Fitting an antibody to a fungal cupin protein

The binder, an antibody Fv, covers a patch of strands and loops where charged and hydrophobic side chains mingle. The target is an (S)-ureidoglycine aminohydrolase cupin domain-containing protein from Pucciniomycotina, possibly just one domain of it. Every structure and binding effect described here is computed, not measured.

Target sequence: MPGLELAKDAVHQHKLTTLTATAAIDDVFASDDAVKPISGGVFTVTAGDDLLKYTYHYDELKVILEGTIVLEDADSGNKLEATAGDIINIKKGTTVIFSSPDAGRAFYVGQRKLRDF

Starting design: VH: QVQLQQSGPGLVKPSQTLSLTCGISGDSISIPAMSSNWLRQSPSRGLEWLGRTIVVFEGYNDYAVSMKSRITINPDTSRNQFSLQLNSVTPEDTAVYYCARYPLYGLETLSREEEVWGRGTLVTVSS VL: QSVLTQPPSASGTPGQRVTISCSGSSSNIGGSLVNWYQQVPGKPPKLLIYYDNKRPSGVSDRFSGSKSGTSASLAISGLQSEDEADYYCEAPGSSGSAWVFGGGTKLTVL

Here is the predicted structure of the unmutated complex.
Amino acid sequence: MPGLELAKDAVHQHKLTTLTATAAIDDVFASDDAVKPISGGVFTVTAGDDLLKYTYHYDELKVILEGTIVLEDADSGNKLEATAGDIINIKKGTTVIFSSPDAGRAFYVGQRKLRDF
Amino acid sequence: QVQLQQSGPGLVKPSQTLSLTCGISGDSISIPAMSSNWLRQSPSRGLEWLGRTIVVFEGYNDYAVSMKSRITINPDTSRNQFSLQLNSVTPEDTAVYYCARYPLYGLETLSREEEVWGRGTLVTVSS
Amino acid sequence: QSVLTQPPSASGTPGQRVTISCSGSSSNIGGSLVNWYQQVPGKPPKLLIYYDNKRPSGVSDRFSGSKSGTSASLAISGLQSEDEADYYCEAPGSSGSAWVFGGGTKLTVL
Repeated sequence: MPGLELAKDAVHQHKLTTLTATAAIDDVFASDDAVKPISGGVFTVTAGDDLLKYTYHYDELKVILEGTIVLEDADSGNKLEATAGDIINIKKGTTVIFSSPDAGRAFYVGQRKLRDF
Repeated sequence: QVQLQQSGPGLVKPSQTLSLTCGISGDSISIPAMSSNWLRQSPSRGLEWLGRTIVVFEGYNDYAVSMKSRITINPDTSRNQFSLQLNSVTPEDTAVYYCARYPLYGLETLSREEEVWGRGTLVTVSS
Repeated sequence: QSVLTQPPSASGTPGQRVTISCSGSSSNIGGSLVNWYQQVPGKPPKLLIYYDNKRPSGVSDRFSGSKSGTSASLAISGLQSEDEADYYCEAPGSSGSAWVFGGGTKLTVL
């Protein structure tokens, strides 16, 4: 169904659910395309030991809004330290370990259905 | 040790609702990043995923497209269990039904040993 | 009717290496990660390989998985009588949420 939707200040107001003690996430909007859906939402990382390690079964783009998010490719050992304005391309099949020296916040869009993490 | 205990009737009449319950012992249904799933297996259709719920994402239901019009999966956190309701059954819904719990797809922070299946319940749909 | 195609049967003798194939398309195997399940008769499926080639703790290194293009393969080395079972590949669809299972391969150990 065509149209526009607005979630005011969603990057701060949308309720996030913790996946680990250091990582929280939730989708804000998703398309309803049956073949090529996209879902966009908010992701946060804080300092700590209970890190999120995740293998992507979809392509995703992230933009860092605030702070610092460290992304480590678990297979290669490559680490990216991303800060506000940085855009990260996460290709399907990549295993990422997420951390932060303090805290970070991002908006993302992944090619998947709503909450199909 | 985590275990899943399935319960529910093994015989259901056509046009009625199939109802099954999966109890969880040794673990909480509310553990973040764990999904609670129903599947079934029959000779004619093989192994089929029916749908899931993820308790921490309140109201989240993800159902197979073929089942979406007839299926409901409900968590019951107070009883540490989750249920399957499949409406308007026909003999083609005869199958062994399984419940299974596992981490979100891709989440490696939790061990894949966390994946656990119930023993299965044969449900026959017949007059 | 599975969109993931497996041979209906496979066989080998103890000590041999056997492979079981799983053929799909760019929208499933080519676009996602493949899991493998072992099912002994009368029991539920058991996760054997996940994300193409990773083994859960407690699964013997005699089992290995690989993927090339739109095809995945399960290899079993040092075949043992206890490996006689049904084997299923599984991949999520292009949306990533549905389990799409292959039709299964019945492995007989001669």

H: and L: mark the binder's heavy and light chains, each numbered sequentially, and unprefixed residues belong to the target. Each candidate is compared with the parent sequence, the best design so far.

1. Problem: What do H:R52K, H:Y60F, H:G106N and H:E108R do together? Solution: Predicted affinity falls sharply, and no reliable pose emerges. In the parent, H:R52 pairs with D116, H:Y60 hydrogen-bonds to the L114 and R115 backbone, H:G106 bonds to the T55 backbone, and H:E108 pairs with K53. Placing arginine beside K53 could repel it, though no substitution is tested alone.

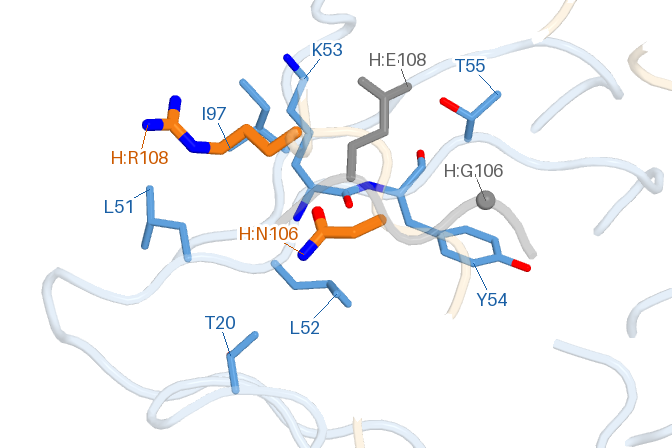
H:E108R and H:G106N are overlaid on the parent pose near K53, Y54 and T55, with old side chains gray, new ones orange and target residues blue. Throughout, dashed lines are the polar contacts of just the one model drawn; only those that persist from model to model count as bonds in the text.

2. Problem: How does H:R52G fare with L:K54Q and L:G96S? Solution: The set is expected to hurt badly, leaving the pose uncertain. The two light-chain positions had little or no target contact, so suspicion falls on removing the salt bridge between H:R52, in CDR-H2, and D116.

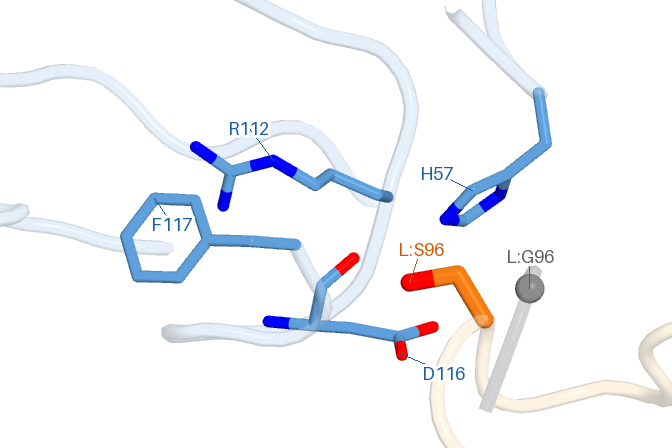
L:G96S is overlaid on the parent pose near H57, D116 and F117.

3. Problem: What follows from H:Y105P, H:G106L, H:T109S and L:G31S? Solution: Predicted affinity falls steeply, with no dependable pose. The three CDR-H3 residues formed backbone hydrogen bonds along the K53–T55 strand, while L:G31 only grazed the target. Proline lacks a backbone NH and leucine is less flexible than glycine, so this pairing may be disrupted.

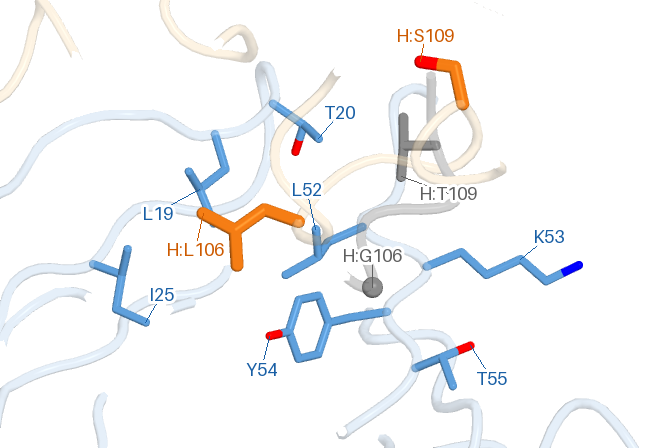
H:G106L and H:T109S are overlaid on the parent pose beside K53, Y54 and T55.

4. Problem: What does H:Y105R do in CDR-H3? Solution: It is expected to help, and joins the parent sequence. Tyrosine lay against H57 and made a backbone hydrogen bond to Y54. Arginine gives up that bond here but keeps H57, adding a salt bridge to D116 and a backbone bond with F117. Its long, positive side chain seems suited to reaching the acid.

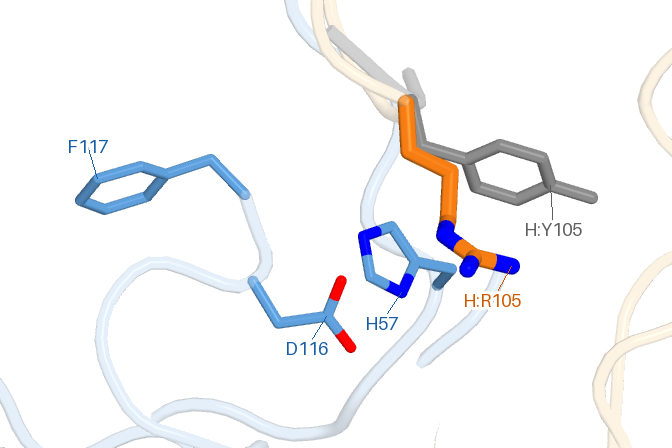
H:Y105R is shown with H57, D116 and F117.

5. Problem: How do H:R52Y, H:V56I and H:R112K compare with the parent? Solution: Predicted affinity falls a long way, and the binder cannot be placed reliably. H:R52 held D116 and the R115 backbone, H:V56 touched T17, and H:R112 had no lasting contact. Tyrosine cannot replace arginine's charge, making it a likelier cause than the two conservative substitutions.

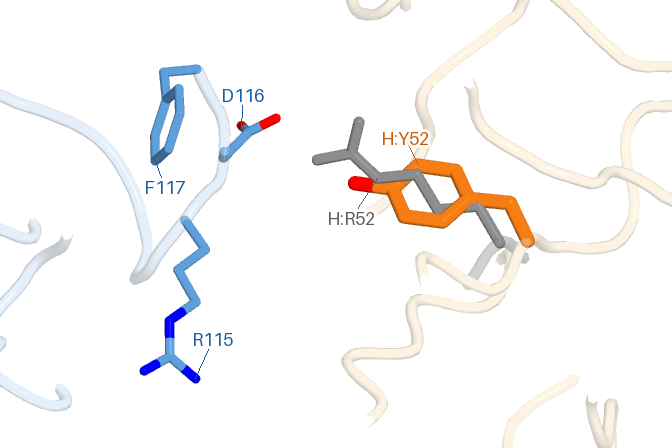
H:R52Y is shown near R115, D116 and F117.

6. Problem: What happens with H:I31A, H:P32A, H:V56P and H:L107M? Solution: Predicted affinity rises, and all four are carried forward. The CDR-H1 alanines make little or no contact. H:P56 replaces packing on T17 with a backbone hydrogen bond, and flexible H:M107 settles against L19 and L52 where leucine only skimmed the surface. Elsewhere, H:E58 pairs with K15, and H:R52 trades D116 for the F117 backbone. Better hydrophobic contact may contribute, but the credit belongs to the group.

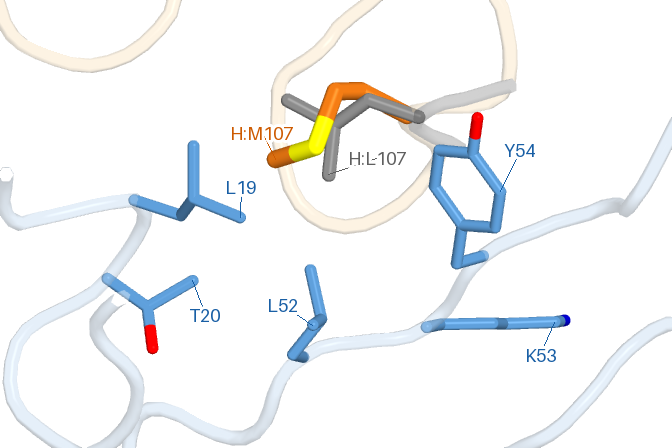
H:L107M is shown with L19, L52, K53 and Y54.

7. Problem: What is the effect of H:I54M in CDR-H2? Solution: Predicted affinity holds about level, so the parent stays. Methionine reaches F117, whereas isoleucine had no stable contact. That ring already has several binder neighbours, so another may add little.

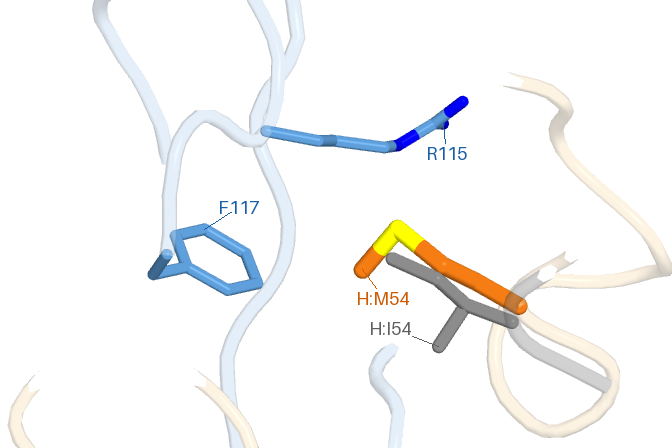
H:I54M is shown beside R115 and F117.

8. Problem: What does H:Y60N do in the same loop? Solution: It is expected to hurt. Tyrosine rested on R115 and hydrogen-bonded to the L114 backbone. Asparagine touches and bonds to R115, but the L114 bond and the H:E58–K15 salt bridge disappear. A small amide probably covers arginine less well than a broad ring.

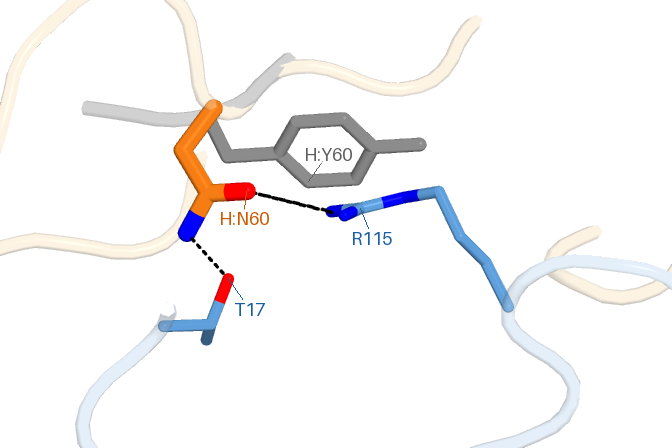
H:Y60N is shown near T17 and R115, with the old binder overlaid on the new pose.

9. Problem: How do H:L104F, H:E113N and L:S32D fare? Solution: Predicted affinity is essentially unchanged, and none is kept. H:F104 adds L19 to leucine's contact with F117, L:D32 moves against H57, and H:N113 stays clear of the target. Meanwhile the D116 salt bridge passes from H:R105 to H:R52, so gains and losses may cancel.

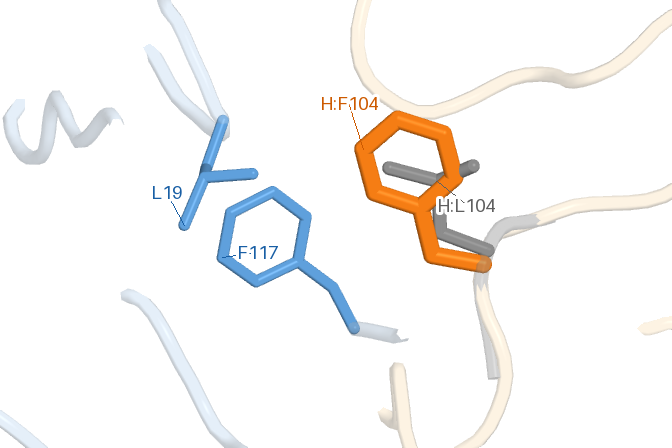
H:L104F is shown with L19 and F117.

10. Problem: What comes of H:A32P, H:A33G, H:P56Q and H:R105K? Solution: Predicted affinity falls. Lysine preserves arginine's contacts, including D116, and H:P32 remains peripheral. However, H:G33 loses alanine's packing on L19, H:Q56 touches T17 without proline's backbone bond, and framework H:D62 approaches the like-charged D116. Any of these could contribute.

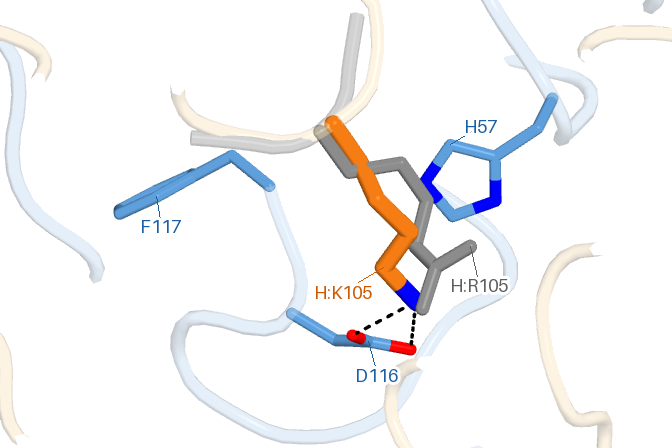
H:R105K is shown with H57, D116 and F117.

11. Problem: What about H:R52I, H:L104Y, H:E108L and L:G31E? Solution: They are expected to hurt severely, and no trustworthy pose remains. H:R52 bonded to the R115 and F117 backbone, while H:E108 engaged K53 and T55. Hydrocarbon side chains cannot make those polar contacts, which may matter more than changing H:L104 against F117 or the outlying L:G31.

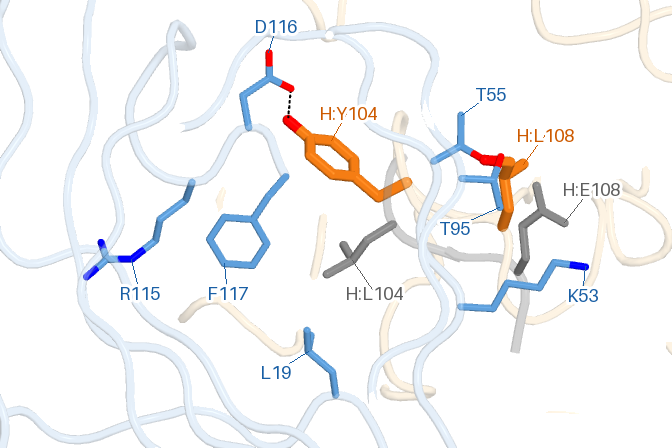
H:E108L and H:L104Y are shown near L19, K53, T55 and F117.

12. Problem: What do H:Y60Q, L:L33I, L:S95A and L:G96A produce? Solution: Predicted affinity falls heavily. H:Q60 bonds to R115 but loses tyrosine's packing and its L114 bond, and L:I33 keeps H57 but lets go of T55. In CDR-L3, L:A95 loses faint contacts while L:A96 gains K113 and D116. H:F57 also leaves D26 and R115, and H:A33 leaves L19, suggesting a broadly looser fit.

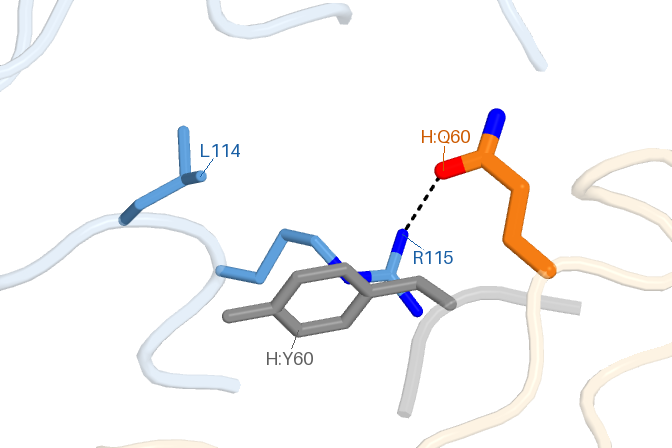
H:Y60Q is shown beside L114 and R115.

13. Problem: How does the design respond to H:G106F, L:K54H and L:G96Y? Solution: This candidate is expected to hurt greatly. H:F106 keeps glycine's T55 bond and adds packing on Y54 and H57, L:Y96 engages D116, and L:H54 loses marginal contacts. Yet H:R105 loses Y54 and H57, and H:E58 loses its K15 salt bridge. The new rings may displace more useful interactions.

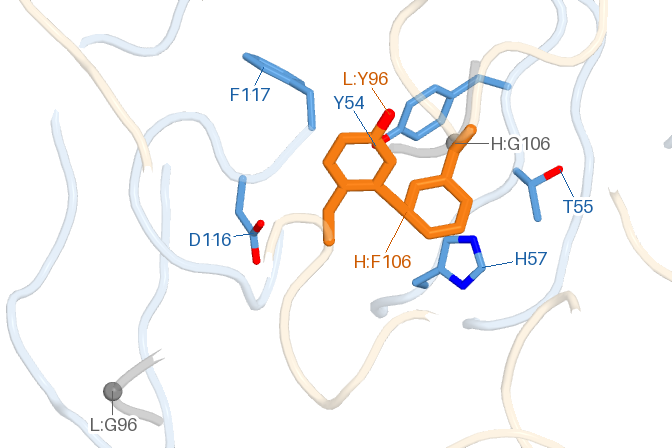
H:G106F and L:G96Y are shown with Y54, T55, H57 and D116.

14. Problem: What results from H:F57G, H:R105A and H:T109E? Solution: Predicted affinity falls drastically as the binder shifts position. H:F57 spanned T17, L19, I25, D26, R115 and F117, whereas glycine merely brushes L16 and T18. H:A105 retains only F117, and H:E109 loses threonine's packing on L52 and K53. New contacts from H:E58 and H:D62 apparently cannot compensate.

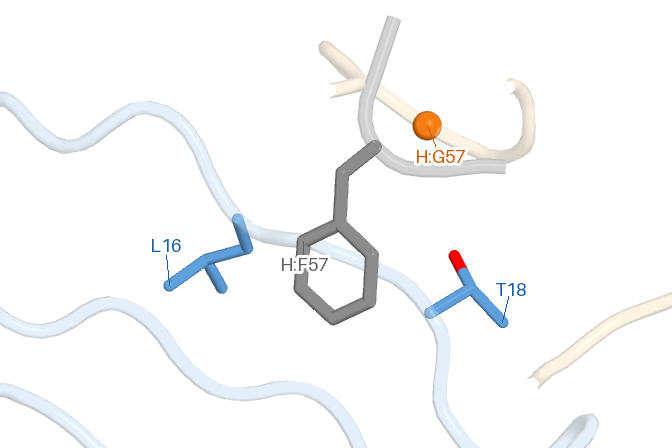
H:F57G is shown near L16 and T18, with the old binder overlaid on the new pose.

15. Problem: What does H:P56Q do by itself? Solution: It is expected to hurt. Glutamine keeps the backbone bond to T17 and adds packing there, although H:A33 slips off L19. The local contacts do not explain the decline, but proline may help hold CDR-H2 in shape.

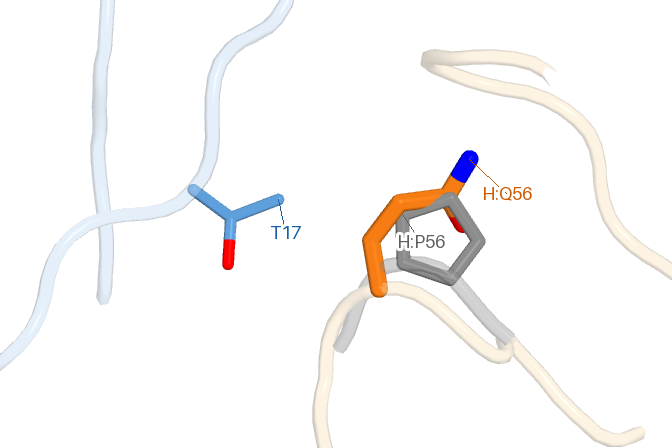
H:P56Q is shown beside T17.

16. Problem: What happens when H:I54M and H:L104F accompany L:L33F? Solution: Predicted affinity rises, and all three are kept. H:M54 grazes R115 and F117, H:F104 adds L19 to F117, and L:F33 covers T55 and H57 as leucine did. H:E58 and H:E108 gain packing, while H:Y60 loses its L114 bond. Both heavy-chain substitutions appeared in neutral candidates, so the CDR-L1 ring may make the difference, but it is never isolated.

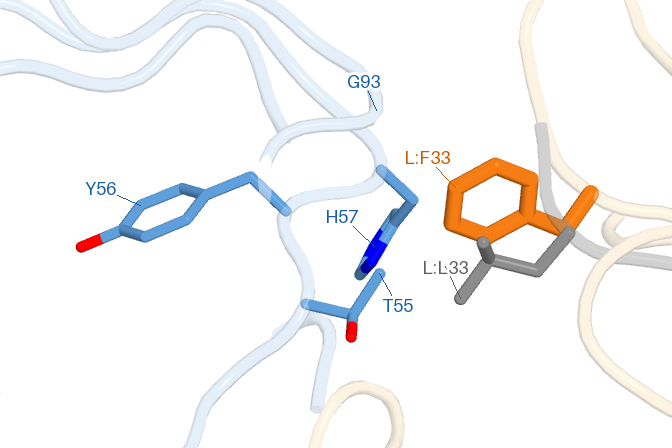
L:L33F is shown with T55, Y56 and H57.

Candidate 16 is the best design overall, with a confidently modelled interface and predicted affinity far above the start. It carries H:I31A, H:P32A, H:I54M, H:V56P, H:L104F, H:Y105R, H:L107M and L:L33F.

Final design: VH: QVQLQQSGPGLVKPSQTLSLTCGISGDSISAAAMSSNWLRQSPSRGLEWLGRTMVPFEGYNDYAVSMKSRITINPDTSRNQFSLQLNSVTPEDTAVYYCARYPFRGMETLSREEEVWGRGTLVTVSS VL: QSVLTQPPSASGTPGQRVTISCSGSSSNIGGSFVNWYQQVPGKPPKLLIYYDNKRPSGVSDRFSGSKSGTSASLAISGLQSEDEADYYCEAPGSSGSAWVFGGGTKLTVL

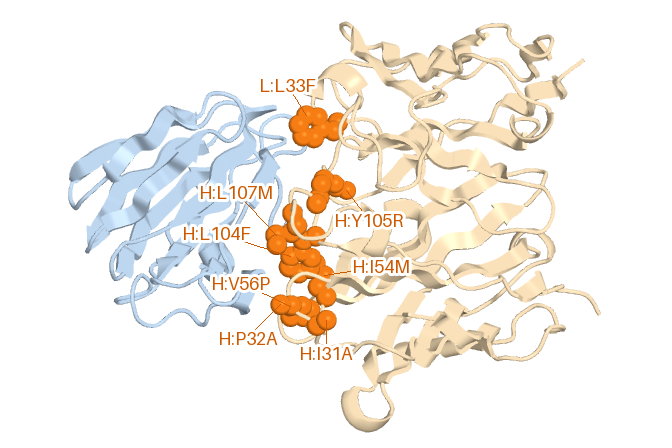
The final complex is shown with the target pale blue, the binder pale orange and side chains that differ from the start as orange spheres.

The predictions favor a CDR-H3 that pairs with the target's K53–T55 strand, using glycine at H:106 and glutamate at H:108 beside K53. They also favor arginine at H:105 for D116, and at H:52 for the R115 and F117 backbone. Hydrophobic contact comes from H:F57 and H:F104 around F117, H:A33 and H:M107 against L19, and L:F33 over T55 and H57. In CDR-H2, H:E58 meets K15, and single substitutions support proline at H:56 and tyrosine at H:60.

The predictions discourage glutamine at H:56 and amides at H:60. On evidence from grouped substitutions only, they also argue against replacing H:R52 or H:E108, enlarging H:G106, or stripping the ring from H:F57. Extra contacts alone do not ensure higher predicted affinity, especially when they cost existing ones.